Mutating a minibinder against a Streptococcus bacteriocin immunity protein

Target sequence: MKYDEKVVDKIINFILNPEITPEERKIFIQYKEVFTQRPDRELQNIMGLAEELRQLAVSNIHIGISLSPEVGKFYKEISTVGEFERNLGRGLISFGIGGS

Starting binder sequence: NDEEEEEFRRKFRDVLDGIQVLRLLVGDDLLVRRQARQGGRFFRVLRRRIIELLREADPRDRPRIRALLAIQRKLYKIFLEKVREIRRRDDDD

Co-folded model of the target and the binder:
């Protein structure tokens, strides 16, 4: 498997989460399509999703709102290297090359 | 009020977005298989939101909102049929 099924499952779960904003949902719908059409670019897709969520968070600050709590948790999860690496059995985002 | 009208428009847009999500859900067997419980919750929440929107709406908007409720109900029937199909296959295993 070239991509982390947990990330894709979470994307689908977010699409079906009635508590997120339309702007957030649009990003998740977009990235469900991206993962489906370009499964060979899985790392780039995950990095792109994280970047889109970061950009939305920045834009939201300018208009006085914040990411939904569940989306914020997800963003921290994919951005927090230690926790993502601890699910290392998939190997796609982190594997032991850069170790110290 | 401009704020009340903006809030109503936001709720209406949220309902329209929700209908598109339900269309996506019923059109994708994998989504139903993997997230049936979350899908069912979405149907219930959206129905509740449509009914609330209908209560808040001016009479001129009510027929349009009733049409959205009818669409939600049709999609729910399709969703339930898919869930039953998946459960039937699981019982065979």
């Amino acid at each position: 498997m070239k991509y982390d099924e947990k990330v894709v499952d979470k994307i689908i779960n977010f699409i079906l989460n009635p508590e997120i904003t339309p702007e957030e949902r649009k990003i998740f719908i977009q990235y469900k399509e991206v993962f489906t059409q370009r499964p060979d670019r899985e790392l780039q897709n995950i990095m792109g999703l994280a970047e889109e969520l970061r950009q939305l968070a920045v834009s939201n600050i300018h208009i006085g709102i914040s990411l939904s709590p569940e989306v914020g948790k997800f963003y921290k999860e994919i951005s927090t290297v230690g926790e993502f690496e601890r699910n290392l059995g998939r190997g796609l985002i982190s594997f032991g090359i850069g170790g110290s | 009020n401009d704020e009340e009208e903006e809030e109503f428009r936001r709720k209406f847009r949220d309902v329209l977005d929700g209908i598109q999500v339900l269309r996506l859900l019923v059109g994708d067997d994998l989504l139903v298989r993997r997230q049936a419980r979350q899908g069912g919750r979405f149907f219930r929440v959206l129905r509740r939101r449509i009914i609330e929107l209908l209560r808040e709406a001016d009479p001129r908007d009510r027929p349009r909102i009733r049409a959205l409720l009818a669409i939600q109900r049709k999609l729910y029937k399709i969703f339930l049929e898919k869930v039953r199909e998946i459960r039937r296959r699981d019982d065979d295993d």

The target is a bacteriocin immunity protein from Streptococcus, or possibly one domain of it. Its site comprises the helical residues Asp9, Ile12, Asn13, Ile15, Leu16, Pro22, Arg25, Ile29 and Lys32, and the loop residues Asn17, Pro18 and Glu19. All structures and outcomes here are computed, not measured, and may not reflect real binding.

Every mutation is in the binder. Each candidate is made from the running best, initially the starting design, and compared with it.

Does the candidate with Gln35Asn and Phe42Arg lose or gain affinity?

Result: It loses a great deal of predicted affinity. Binder Gln35 touches target Ile12, Asn13 and Leu16 and hydrogen bonds to Asn13, while binder Phe42 covers target Leu16, Asn17 and Pro18. The candidate cannot be placed reliably. A shorter amide may lack reach, and a charge may suit that surface less than a ring, but the effects cannot be separated.

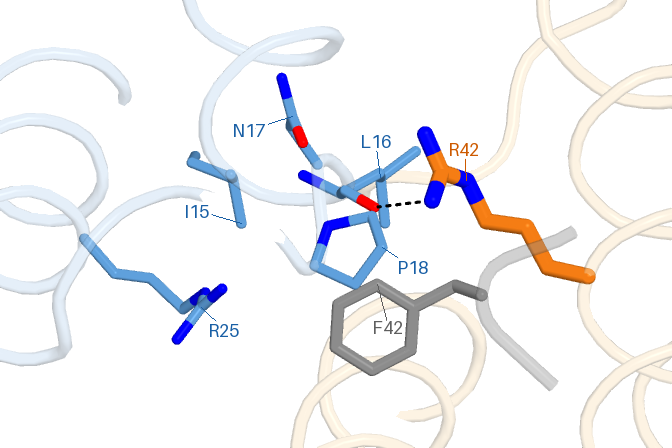
Phe42Arg near target Leu16, Asn17 and Pro18, with the old side chain gray, the new one orange and target residues blue. Here and below, any dashes link polar atoms that lie close in one sampled model; the text goes by what most predictions agree on, which may be fewer bonds.

Does Asn1Ser compromise binding?

Result: Yes, predicted binding is compromised. Binder Asn1 lies in a terminal loop without lasting target contact, yet with serine the docking becomes uncertain. The contacts do not explain this.

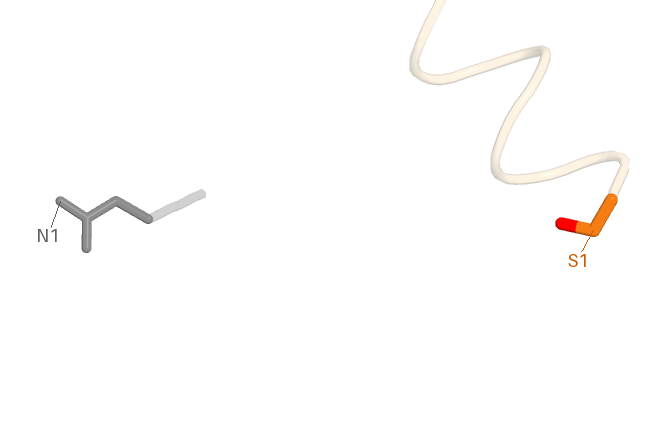
Asn1Ser laid onto the earlier pose, with no target residue close enough to draw.

Is the candidate with Val21Leu and Leu25Phe worse at binding than the running best?

Result: Yes, it is predicted to be far worse. In the binder's first helix, Val21 rests against target Arg25, and Leu25 against target Leu16. Both replacements are hydrophobic but larger, and no dependable complex emerges. Crowding at either position is a possible cause.

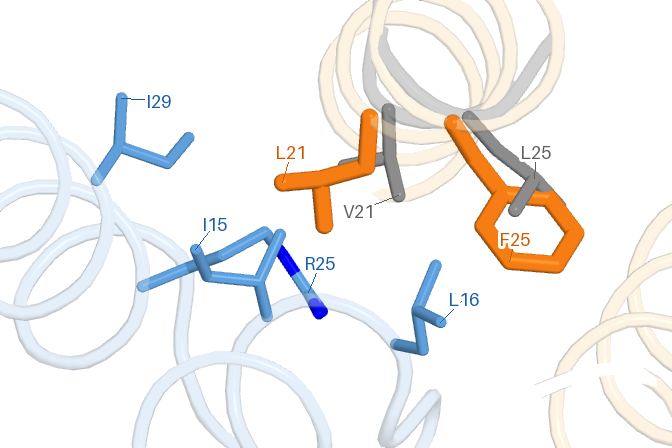
Val21Leu and Leu25Phe laid onto the earlier pose, near target Ile15, Leu16, Arg25 and Ile29.

Does Asp14Trp lower or raise affinity?

Result: It lowers predicted affinity. Binder Asp14, in the first helix, has no consistent target partner at this stage, and the bulky tryptophan leaves the binder's placement in doubt. No lost contact accounts for the decline.

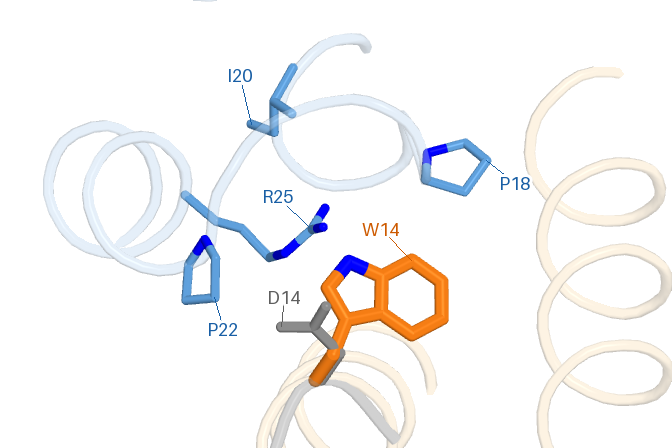
Asp14Trp laid onto the earlier pose, near target Pro18, Ile20, Pro22 and Arg25.

Is binding compromised by Leu30Glu?

Result: No, predicted binding is greatly strengthened, and this candidate becomes the running best. Leu30, in the binder's second helix, has no stable contact with the target. Glutamate lies against target Ile12 and forms a salt bridge with target Lys32. It probably suits this spot because its carbon stem can meet a hydrophobic residue while its charged tip reaches the lysine.

Nearby contacts rearrange. Binder Leu31 gains contact with target Leu16, and binder Arg34 gains hydrogen bonds to target Asn13 and the backbone of target Asp9. Binder Gln35 and Gln38 both let go of target Leu16, which costs Gln38 a hydrogen bond to its backbone.

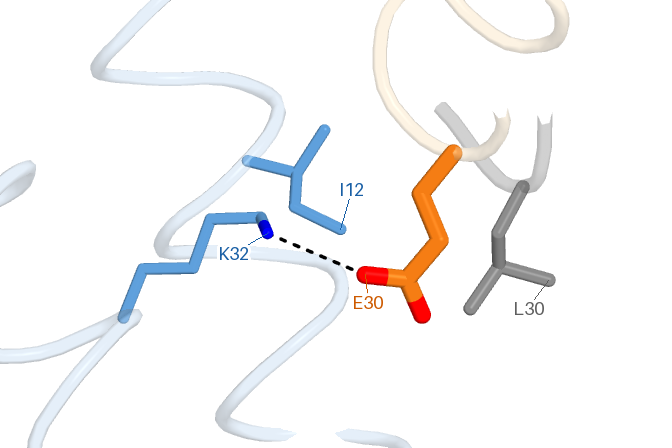
Leu30Glu beside target Ile12 and Lys32.

Do Asp17Leu and Arg41Tyr together make a worse binder than the running best?

Result: Yes, modelled binding is worse. In the running best, Asp17 of the first helix touches target Pro22 and pairs with target Arg25, while Arg41 of the third helix touches target Pro18 and pairs with target Glu19. The neutral replacements keep the proline contacts but lose both salt bridges, suggesting that charge pairing helps at one or both positions.

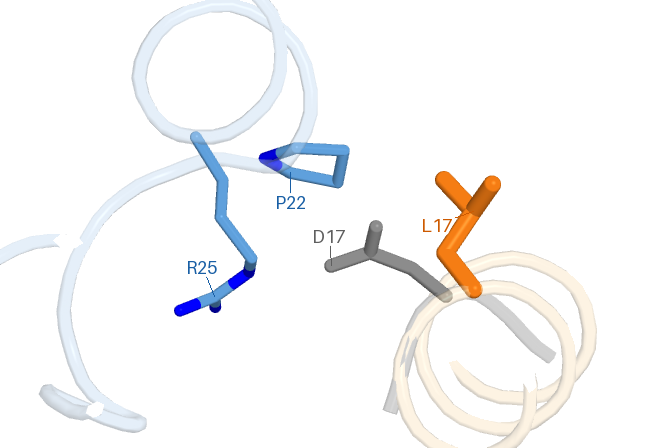
Asp17Leu beside target Pro22 and Arg25.

Is affinity lost or gained with Asp28Trp and Val45Leu?

Result: Much predicted affinity is lost. Binder Asp28, in a loop, forms a salt bridge with target Lys32, and binder Val45, in the third helix, sits against target Pro18. The candidate has no convincing docked arrangement. The missing charge, the added bulk or both could be responsible.

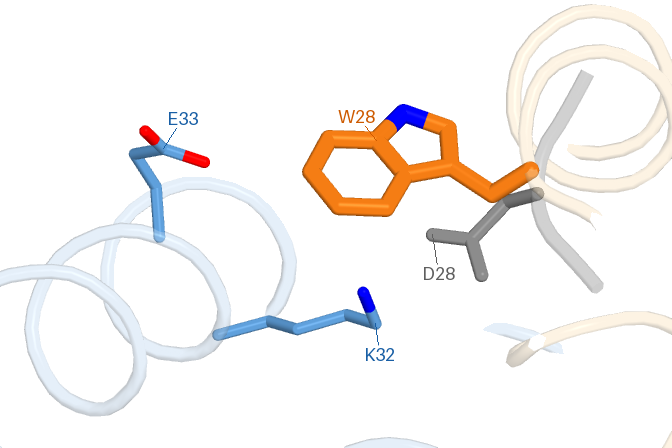
Asp28Trp laid onto the earlier pose, near target Lys32 and Glu33.

Do Asp28Glu and Arg49Pro compromise binding?

Result: Yes, predicted binding suffers severely. Glutamate retains the charge facing target Lys32 but lengthens the side chain. Binder Arg49 touches target Pro18, hydrogen bonds to its backbone and forms a salt bridge with target Glu19. Proline can make neither polar interaction and may distort the third helix. That makes it a plausible culprit, though the mutations are not tested apart and the candidate's placement is unresolved.

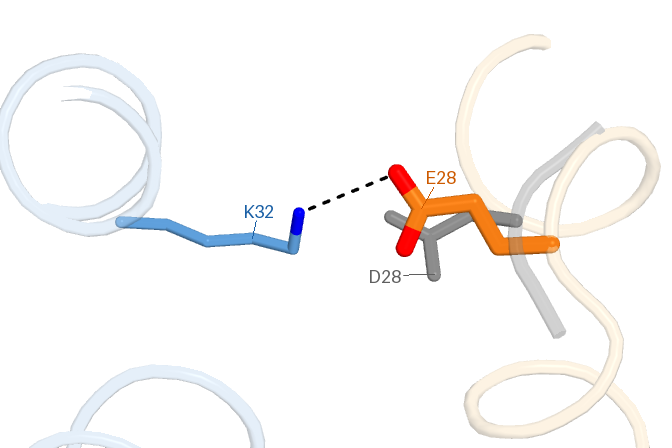
Asp28Glu beside target Lys32.

Is the candidate with Val21Ile and Asp28Phe a worse binder than the running best?

Result: Yes, it is expected to be far worse. Isoleucine adds bulk where binder Val21 meets target Arg25, and phenylalanine removes the charge that pairs with target Lys32. Either could matter, and the modelled complex is too uncertain to show new contacts.

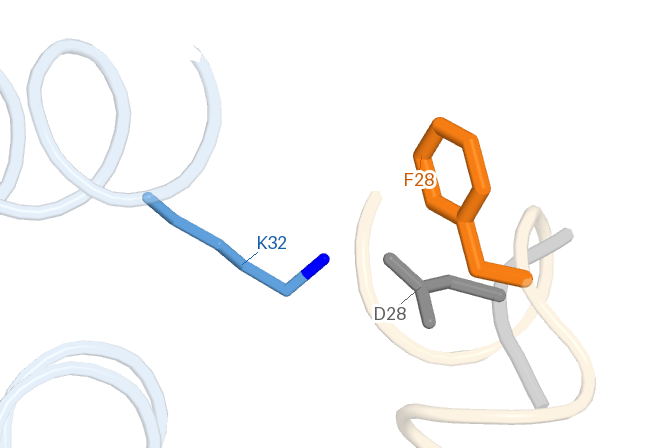
Asp28Phe laid onto the earlier pose, near target Lys32.

Does combining Glu30Asp with Val45Asn decrease or increase affinity?

Result: Computed affinity decreases sharply. Binder Glu30 spans target Ile12 and Lys32, and aspartate may be too short to do the same. Asparagine puts a polar amide where binder Val45 offers target Pro18 a hydrophobic surface. The candidate finds no reliable position, and neither mutation can be singled out.

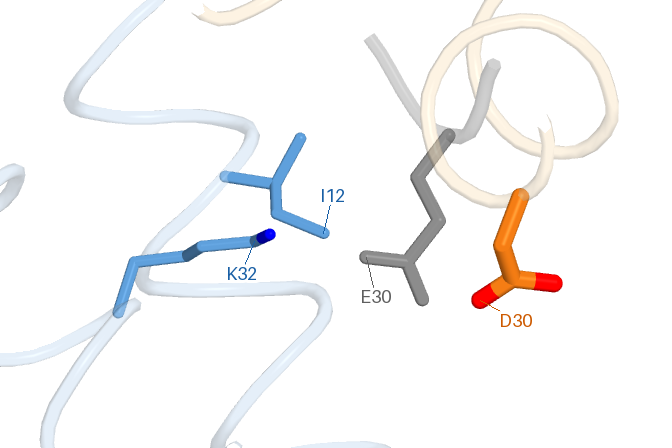
Glu30Asp beside target Ile12 and Lys32.

Is binding compromised by Gln20Arg together with Arg64Lys?

Result: No, predicted binding is strengthened, and both mutations join Leu30Glu in the running best. Binder position 20 lies in the first helix and position 64 in the fourth, and neither holds a target contact before or after. Elsewhere, binder Arg41 loses its salt bridge with target Glu19, so that pairing appears dispensable. The contacts do not explain the gain or show which mutation supplies it.

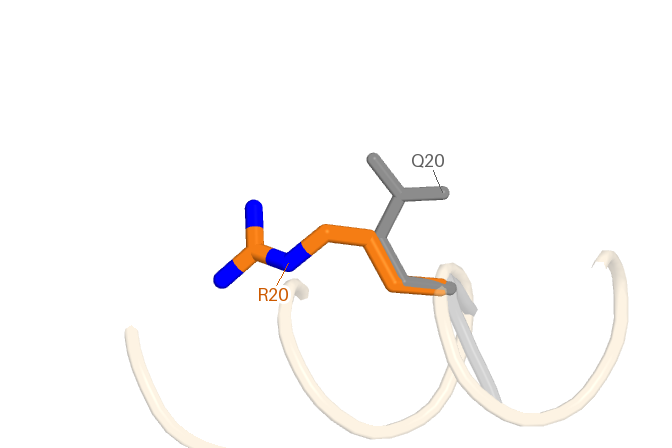
Gln20Arg, with no target residue close enough to draw.

Does the candidate with Asp28Tyr and Glu30Ile bind worse than the running best?

Result: Yes, far worse in the prediction. Binder Asp28 and Glu30 both form salt bridges with target Lys32, and Glu30 also touches target Ile12. With neutral replacements, no trustworthy complex appears. Depriving the lysine of both acidic partners is a likely reason.

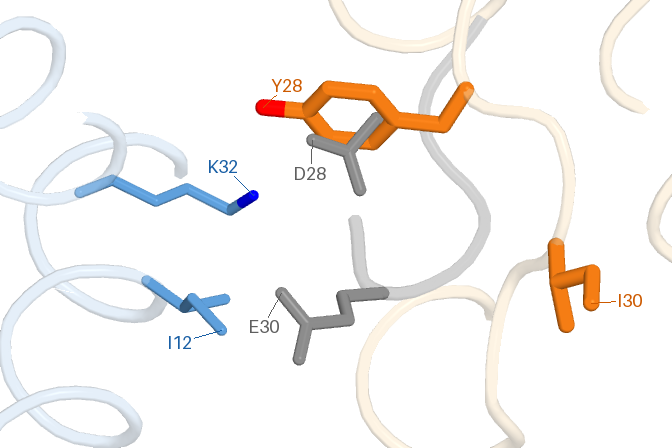
Asp28Tyr and Glu30Ile laid onto the earlier pose, near target Ile12 and Lys32.

Does the Leu31Ala candidate lose or gain affinity?

Result: It loses predicted affinity by a wide margin. Binder Leu31, in the second helix, nestles among target Ile12, Leu16 and Lys32. With alanine the binder docks differently, and the small side chain only grazes target Leu43. Since this is the sole mutation, it suggests that leucine's hydrophobic bulk anchors the binder at the site.

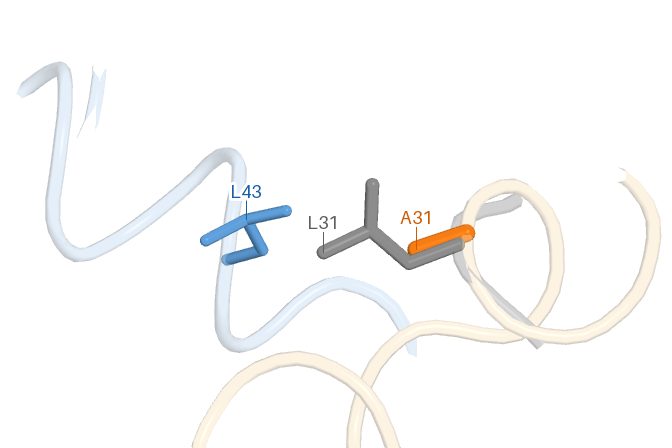
Leu31Ala near target Leu43, with the old binder laid onto the new pose.

Do Leu24Ala and Leu31Asn compromise binding?

Result: Yes, modelled binding is badly compromised. Binder Leu24, in the first helix, leans on target Ile29, and alanine shortens its reach. Asparagine makes binder position 31 polar where it faces target Ile12 and Leu16. The docking becomes unreliable, which fits a need for leucine there, although Leu24Ala may contribute.

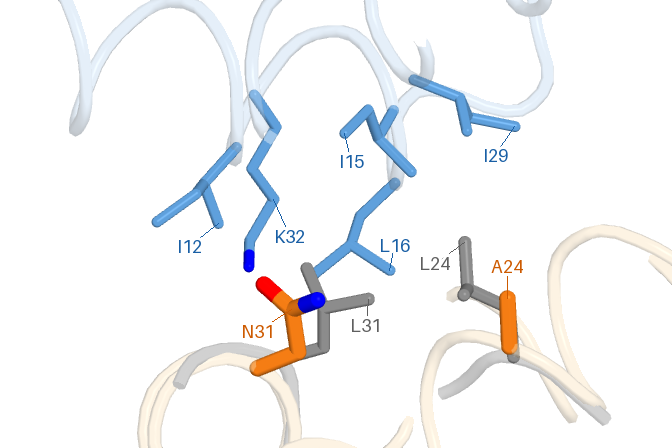
Leu24Ala and Leu31Asn laid onto the earlier pose, near target Ile12, Leu16, Ile29 and Lys32.

Is the Val45Phe candidate worse at binding than the running best?

Result: Yes, it is predicted to be far worse. Phenylalanine touches target Pro18 as valine does, but the binder shifts. Binder Asp17 loses target Pro22 and its salt bridge with target Arg25, and binder Val21 trades target Arg25 for Ile15. Binder Arg34 gains packing against target Asp9, and binder Gln35 a hydrogen bond to that residue's backbone. The larger ring seems to displace the first helix, at a cost the new contacts do not repay.

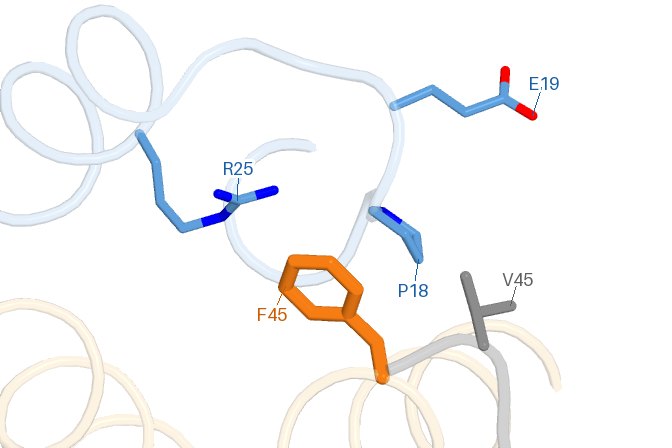
Val45Phe beside target Pro18, Glu19 and Arg25.

Do Val21Asn and Phe42Lys lower or raise affinity?

Result: They lower predicted affinity greatly. Binder Val21 and Phe42 both contact target Arg25, and the ring also covers target Leu16, Asn17 and Pro18. The candidate cannot be positioned with confidence. Both mutations give up hydrophobic surface, and the lysine may be repelled by target Arg25, but their separate effects are unknown.

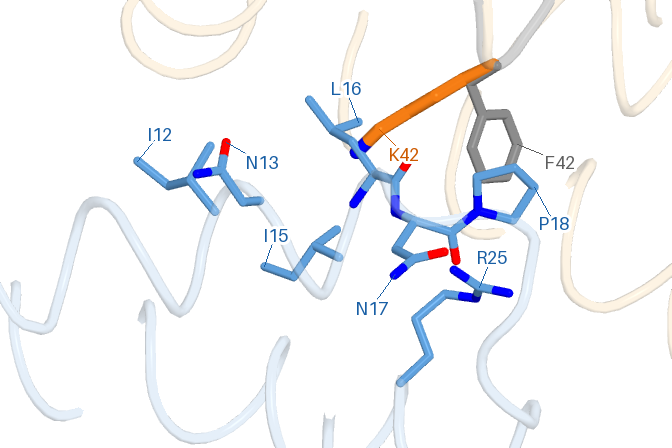
Phe42Lys laid onto the earlier pose, near target Leu16, Asn17, Pro18 and Arg25.

The best design overall carries Leu30Glu, Gln20Arg and Arg64Lys, and is predicted to bind far better than the starting design.

Final binder sequence: NDEEEEEFRRKFRDVLDGIRVLRLLVGDDELVRRQARQGGRFFRVLRRRIIELLREADPRDRPKIRALLAIQRKLYKIFLEKVREIRRRDDDD

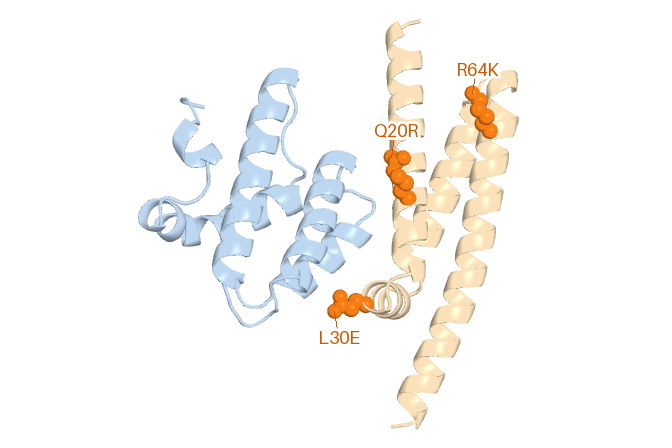
The final complex, with the target pale blue, the binder pale orange and the side chains that differ from the start as orange spheres.

Against this target, the predictions favor a closely fitted hydrophobic center bordered by complementary charges. The clearest evidence is for glutamate at binder position 30, reaching target Ile12 and Lys32; leucine at binder position 31, against target Ile12 and Leu16; and a compact valine at binder position 45, against target Pro18.

Paired mutations give less certain support for keeping the binder's hydrophobic Val21, Leu24, Leu25 and Phe42, its acidic Asp17 and Asp28 opposite target Arg25 and Lys32, and its Arg49 opposite target Pro18 and Glu19. Binder Arg34 and Arg41 also contact the target, as do binder Asp14 and Gln38, but their individual roles in the final interface are untested. Binder Arg20 and Lys64 are favored as a pair, for reasons the contacts leave open.

The predictions disfavor shrinking binder position 31 or placing a large ring at 45. More tentatively, they disfavor removing the acids around target Lys32, enlarging the hydrophobic contacts or making them polar, and putting proline in the binder's third helix.